Target, an ankyrin repeat domain-containing protein from Flavobacteriaceae: MDRRKFVEKSILFSCSVAVLSSCKATNSLTAEFVKNPLDIEITREFVYYAHSDLTMVKQLFNKFPHIINSTVDWGDGDFESALGAASHVGNEGIANYLIEQGARSDIFTMAMLGLTDNVINYLEKFPDTINCIGPHGYTLLHHSEIGVKSQDLSNYLINKGLKDKFIKTFKK

Starting binder, a nanobody (VHH): QVQLQESGGGLVQAGGSLRLSCAVSGIDVDDAHVYWYRQAPGKQRELVAIIHYWGMPFYADSAKGRFTISRDNTKNTVYLQMDNLKPEDTAVYYCNALEESDDYWGQGTQVTVSS

A model of the two together, with the target as the first chain:
Amino acid sequence: MDRRKFVEKSILFSCSVAVLSSCKATNSLTAEFVKNPLDIEITREFVYYAHSDLTMVKQLFNKFPHIINSTVDWGDGDFESALGAASHVGNEGIANYLIEQGARSDIFTMAMLGLTDNVINYLEKFPDTINCIGPHGYTLLHHSEIGVKSQDLSNYLINKGLKDKFIKTFKK
Amino acid sequence: QVQLQESGGGLVQAGGSLRLSCAVSGIDVDDAHVYWYRQAPGKQRELVAIIHYWGMPFYADSAKGRFTISRDNTKNTVYLQMDNLKPEDTAVYYCNALEESDDYWGQGTQVTVSS
């Protein structure tokens, strides 16, 4: 085999290396619109502290403002946002802080905060939502009874047949 | 008949430790979210810790780093290990179990931390 075929094989080998480098560079360019996820440890800490530690919530948010809508899968699809954490434990102070910082609210938070007409109006439009399951299996009935404690909302939910405060959805 | 019976309270010096027990009968502890609450004189009842039905613990800020909740399914008992106790931990501690639609409470156990 002459030097010309060796150079062609060397070029093909260099092209293979360059193709791999171009594939990685092309993958980097193709992925230029795919942002890095936030640090899972920081987002998990934010959700954990959102249950009861307003000081740590403020400190983490001030340092990392993009964590405001952090959501953790604790396993088997048990998703909990920071606001969801504050909501199911009835922490109105942390829930209000997170909302004021732009956290996305949901029907569970509205139930905990006693926004009775908003929840009822939503359920009148989307009746099957009454059966929705919040973090750790907590229901709308649980949320209506842990925070502001709207009796009108709790009565509405019970009258619509919601009796459970939580539903086991994970592991038996 | 579901019953929750707290024990393990008492008088302890600041910096000391206590282990509270919540013995449960009538339901399985791994079918319920089990809570420890406390209430100091003149104050509202506050959450201390949760052990979720699948075993994941949660701690209120006042408890984090000092208290440990655990569960023994064979004894059907939930524990609260309280370390580095402070006078502000003085309260009646209550065990509470939520089993889907039913909410069960113990009678409470007094914890007193002297300075």

The site combines the target's helical residues Tyr48, Tyr49, His51, His88 and Val89, strand residue Trp74, and loops carrying Ser52, Asp53, His136, Tyr138 and the lysine-rich stretch from Lys163 to Lys172. Numbering is sequential along each chain, without an antibody scheme. All complexes are modelled, and every outcome is a prediction drawn from them, not a measurement. Each trial makes replacements in the incumbent, the best binder so far, and is compared with it.

Should Tyr53 to Gln with Phe58 to Asn, both in CDR2, be considered a gain-of-binding variant?

Result: No, it is predicted to lose binding. Binder Tyr53 lies against target Phe166, Lys168 and Phe170 and hydrogen-bonds to the backbone of Thr169 and Phe170. Binder Phe58 rests on target Tyr48 and His51. The smaller polar replacements yield no reliable model, so their contacts are unknown.

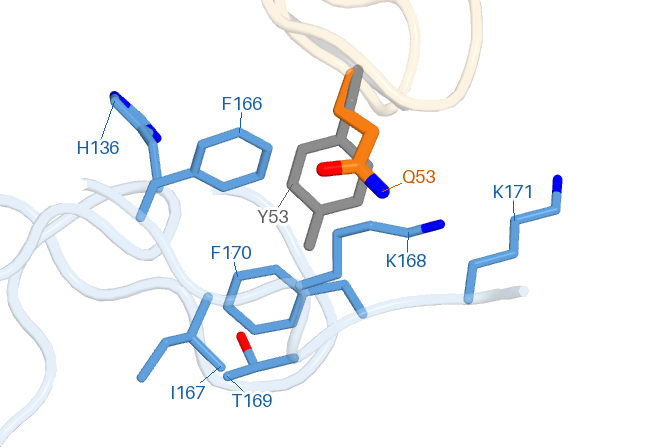
Tyr53 to Gln, laid onto the earlier pose near target Phe166, Lys168 and Phe170, with the old side chain gray, the new orange and target residues blue. Each close-up shows one of several predicted models, with close polar atoms joined by dashes; the description keeps to bonds found in a majority of the models.

Is Tyr53 to Leu with Phe58 to Leu expected to be affinity-enhancing or affinity-reducing?

Result: Expected to be reducing. Again the binder cannot be placed with confidence. Leucine is hydrophobic but lacks a flat ring, so hydrophobicity alone seems insufficient at one or both positions.

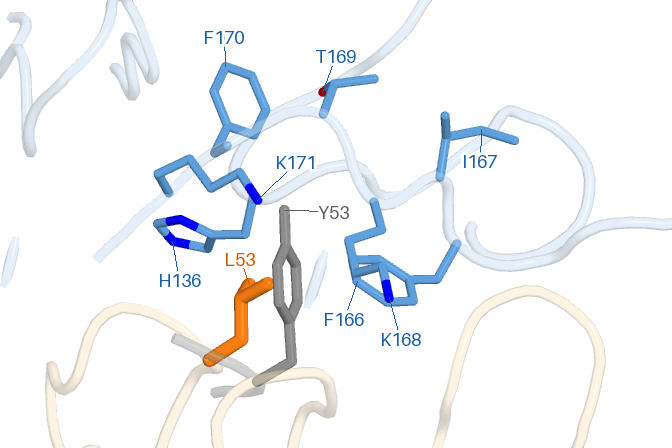
Tyr53 to Leu, with target Phe166, Lys168 and Phe170.

How does His52 to Ser, in CDR2, alter the way the binder recognises the target?

Result: Predicted recognition worsens, and the starting design remains the incumbent. Binder His52 sits against target His136, while the serine variant has no dependable pose. Serine may be too small to stand in for the ring.

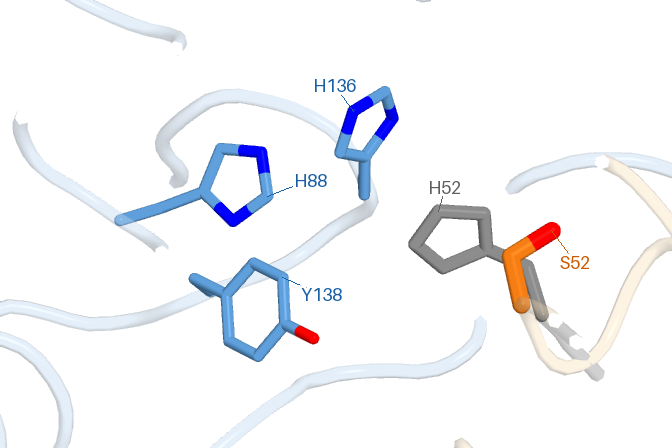
His52 to Ser, with target His88, His136 and Tyr138.

What does Trp54 to Thr, in CDR2, do to the interaction with the target?

Result: It greatly tightens the predicted interaction and becomes the incumbent. Tryptophan leans on target His136, whereas threonine only grazes Phe170, Lys171 and Lys172. Binder His33 now packs against target His136, and binder His52 hydrogen-bonds to target Tyr138, although binder Tyr59 and Lys64 lose contacts with target Tyr48. Removing the bulky indole plausibly lets neighbouring residues settle better.

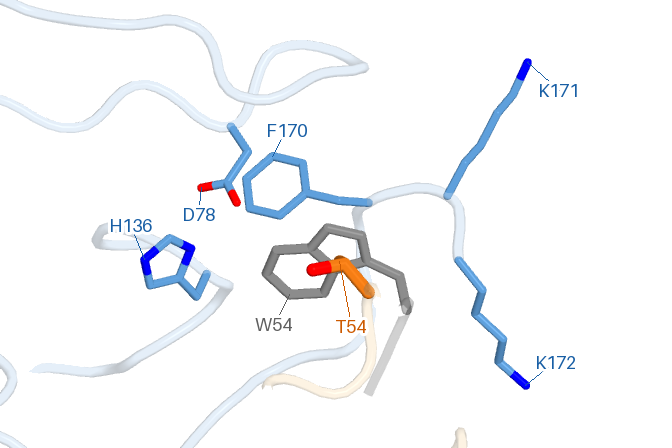
Trp54 to Thr, with target His136, Phe170, Lys171 and Lys172.

Could Ser101 to Lys, in CDR3, give the binder a tighter hold on the target?

Result: No, the predicted hold stays similar, and the incumbent stands. Serine skims target Lys163, Asp164 and Lys165. Lysine packs against Lys163 and Asp164 and forms a salt bridge with the latter, but binder His52 loses its bond to target Tyr138. The new charge pair brings no net benefit, perhaps because water competes for it.

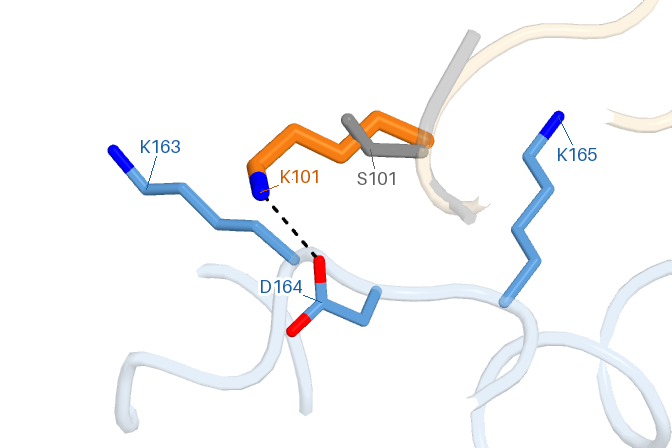
Ser101 to Lys, with target Lys163, Asp164 and Lys165.

Should Leu98 to Tyr, in CDR3, be considered a gain-of-binding variant?

Result: No, it loses predicted binding and is dropped. Tyrosine keeps leucine's contacts with target Lys165 and Phe166, reaches Tyr138 and His142, and hydrogen-bonds to His142. Binder His52 loses its bond to target Tyr138, but that also happens in the neutral Lys101 trial, so the contacts do not clearly explain the decline.

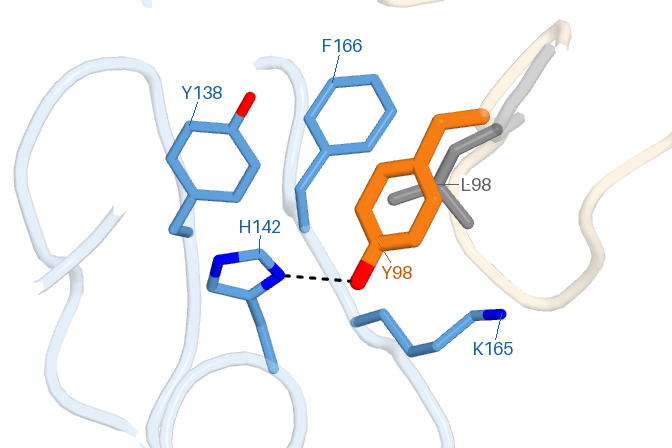
Leu98 to Tyr, with target Tyr138, His142, Lys165 and Phe166.

Is Met56 to Leu with Tyr59 to His, both in CDR2, expected to be affinity-enhancing or affinity-reducing?

Result: Expected to be enhancing, and both replacements enter the incumbent. Leucine, like methionine, offers a nonpolar surface to target Trp74. The backbone hydrogen bond from binder position 59 moves from target Ser52 to Tyr48. Binder Lys64 trades a salt bridge with target Asp53 for a hydrogen bond to Tyr49, and binder His52 loses its bond to target Tyr138. Neither replacement can be credited alone.

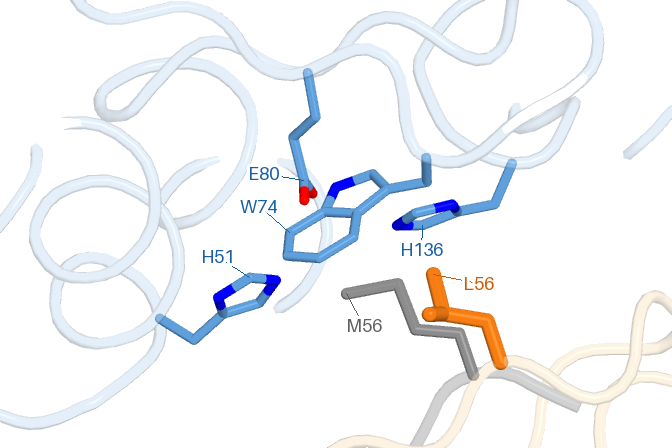
Met56 to Leu, with target His51 and Trp74.

How do Asp30 to Ser in CDR1, Thr54 to Ile and Ser101 to Asp together alter recognition of the target?

Result: Predicted recognition worsens sharply, and the incumbent stays. Ser30 gives up aspartate's salt bridge with target Lys172, while Ile54, like threonine, makes only glancing contact. Binder Asp101 presses against the like-charged target Asp164. Binder Glu100 also loses a backbone bond to target Phe166, and binder Asp103 its salt bridge with target Lys165. Poorer charge matching is a likely cause, though no replacement is isolated.

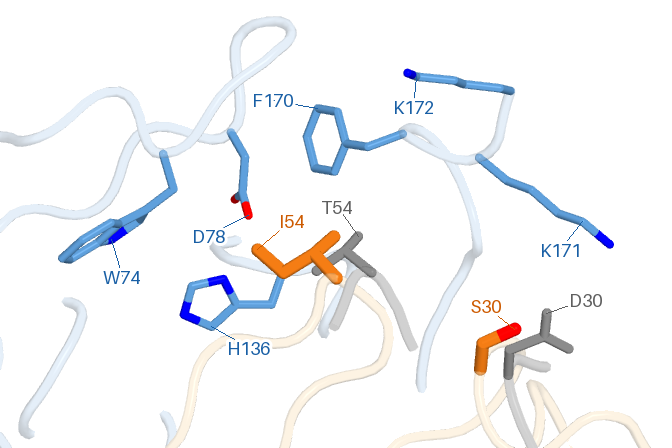
Thr54 to Ile and Asp30 to Ser, with target Asp78, His136, Phe170 and Lys172.

What does Ser101 to Ala do to the interaction with the target?

Result: Nothing notable; the predicted interaction holds, and serine stays. Both small side chains merely brush target Lys163, Asp164 and Lys165, although binder Thr54 now rests against target Phe170. The serine hydroxyl appears dispensable.

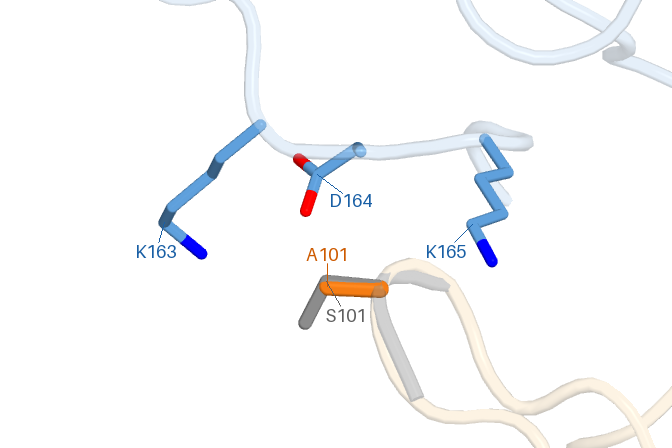
Ser101 to Ala, with target Lys163, Asp164 and Lys165.

Could His33 to Met, in CDR1, with Tyr53 to Asp give the binder a tighter hold?

Result: No, a much looser hold is predicted, and the pair is discarded. Binder His33 hydrogen-bonds to the backbone of target His136 and nestles among His136, Tyr138 and Phe166. Binder Tyr53 spans target Phe166, Lys168, Phe170 and Lys172. With both rings gone, no trustworthy complex emerges, and the loss cannot be divided between them.

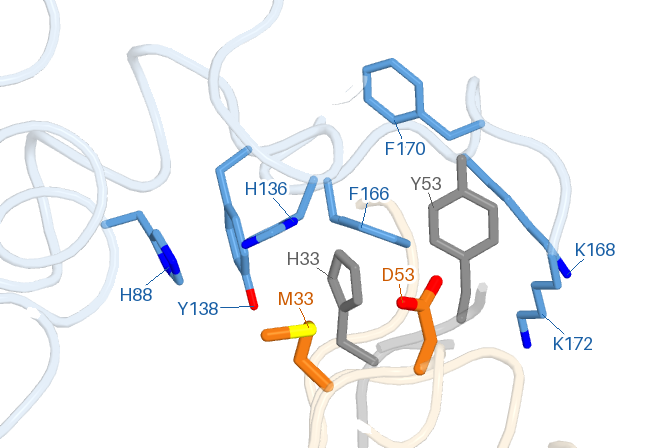
Tyr53 to Asp and His33 to Met, with target His136, Tyr138, Phe166 and Phe170.

Should His59 to Tyr with Glu100 to Ser, in CDR3, be considered a gain-of-binding variant?

Result: No, it is predicted to lose binding and is set aside. Restoring Tyr59 preserves the backbone bond to target Tyr48. Ser100 removes a negative charge near target Asp164 and keeps the backbone bond to Lys165. However, it loses glutamate's backbone bond to target Phe166 and its packing against Phe166 and Lys168. Either replacement could be responsible.

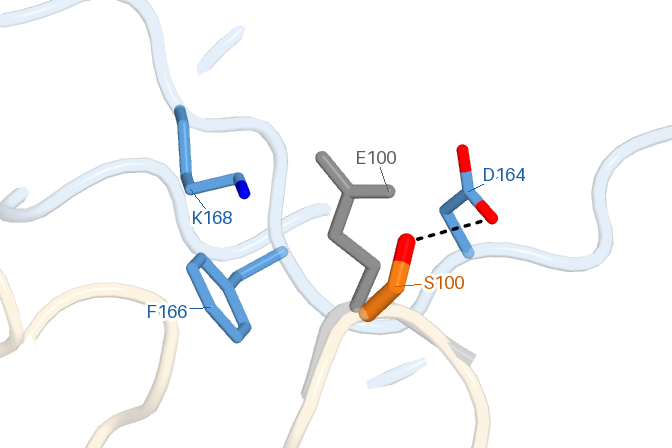
Glu100 to Ser, with target Asp164, Phe166 and Lys168.

Is His52 to Thr with Tyr53 to Glu expected to be affinity-enhancing or affinity-reducing?

Result: Expected to be reducing, so the incumbent remains. Thr52 keeps contact with target His136 but loses Tyr138. Glu53 retains only target Phe166, forming no salt bridge with the nearby lysines. Negative charge seems a poor substitute for tyrosine's broad surface, though the threonine may share the cost.

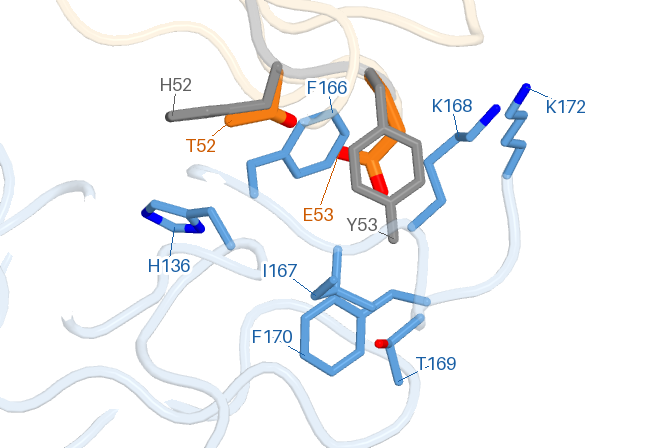
Tyr53 to Glu and His52 to Thr, with target His136, Phe166, Lys168 and Phe170.

How does Tyr53 to Val alter the way the binder recognises the target?

Result: Modelled recognition worsens, and tyrosine stays. Valine touches target Phe166 but loses Lys168, Phe170, Lys172 and the hydrogen bonds to the target backbone. Binder Asp103 also loses its salt bridge with target Lys165. This single replacement suggests that tyrosine's reach and hydroxyl matter, consistent with every other trial at this position.

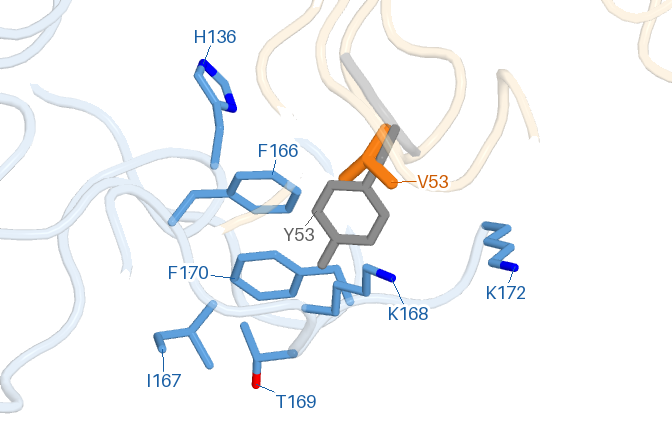
Tyr53 to Val, with target Phe166, Lys168, Thr169 and Phe170.

What do His52 to Phe, Glu100 to Ser and Ser101 to Gln together do to the interaction?

Result: They tighten the predicted interaction, and all three enter the incumbent. Phe52 keeps histidine's contacts with target His136 and Tyr138 and adds His88, suggesting that this aromatic cluster suits a ring. Ser100 again sheds both packing and the like charge near target Asp164, retaining the backbone bond to Lys165. Gln101 packs against target Lys163 and Asp164 and hydrogen-bonds to Asp164. Credit belongs to the set, especially since Ser100 also appears in a losing pair.

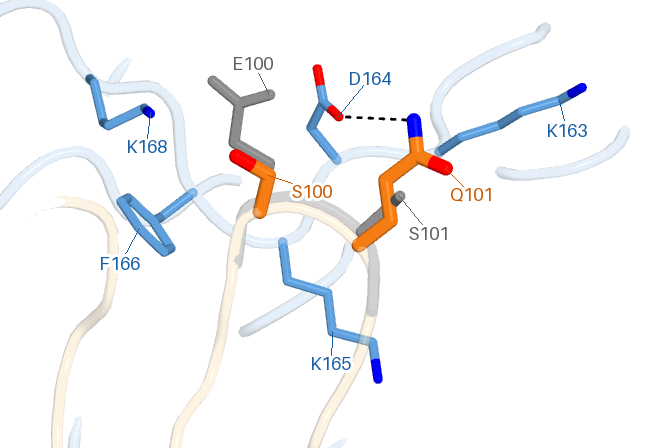
Glu100 to Ser and Ser101 to Gln, with target Lys163, Asp164, Lys165 and Phe166.

Could His33 to Asp with Leu56 to Val give the binder a tighter hold?

Result: No, the predicted hold is much looser, and the incumbent stands. The binder shifts position. Asp33 hydrogen-bonds to target Tyr138 and still touches Phe166 but loses His136, while Val56 meets target His51 instead of Trp74. Binder Phe52 slides from target His88 and His136 toward Val89 and His142, and binder Tyr35 loses its bond to target Tyr138. One or both shorter side chains apparently fail to maintain the original fit.

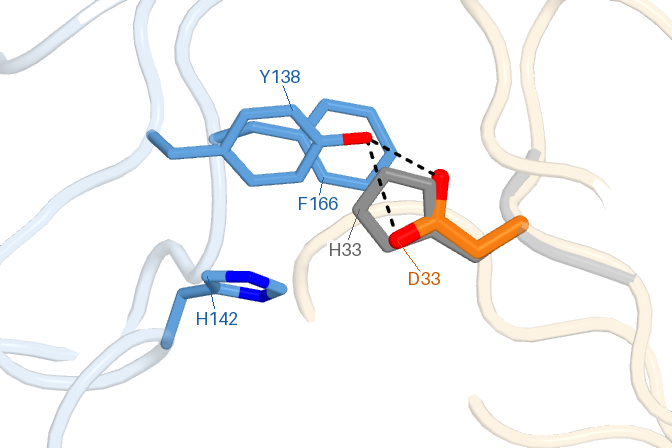
His33 to Asp, with the old binder laid onto the new pose, beside target Tyr138, His142 and Phe166.

The best design overall carries Phe52, Thr54, Leu56, His59, Ser100 and Gln101. It is predicted to bind far better than the start, with a confidently modelled interface.

Final binder: QVQLQESGGGLVQAGGSLRLSCAVSGIDVDDAHVYWYRQAPGKQRELVAIIFYTGLPFHADSAKGRFTISRDNTKNTVYLQMDNLKPEDTAVYYCNALESQDDYWGQGTQVTVSS

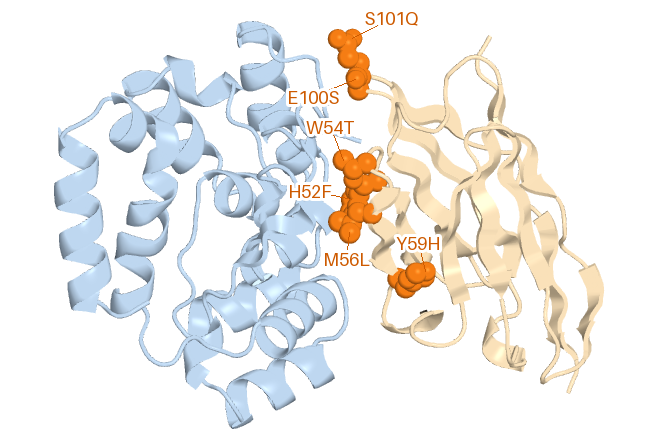
The whole final complex, with the target pale blue, the binder pale orange and side chains that differ from the start as orange spheres.

For this target, the predictions favor rings at the centre of the interface: binder His33 and Phe52 around target His136 and Tyr138, and binder Tyr53 along the loop from target Phe166 to Lys172. Small threonine at binder position 54 is the clearest individual gain. Alongside these, the best model has binder Tyr35 bonding to target Tyr138, binder Leu56 on target Trp74, binder Phe58 on target Tyr48 and His51, and binder His59 bonding through its backbone to target Tyr48.

Toward the target's lysines, the predictions favor keeping binder Asp30, Asp31 and Asp103, though none is tested alone. In CDR3 they favor Leu98, with neutral polar residues at 100 and 101 as part of the set containing Phe52. They disfavor small side chains at binder position 52, non-aromatic ones at 33 and 53, tryptophan at 54, tyrosine at 98 and probably an acid at 101, facing target Asp164. Extra contacts alone do not ensure better predicted binding.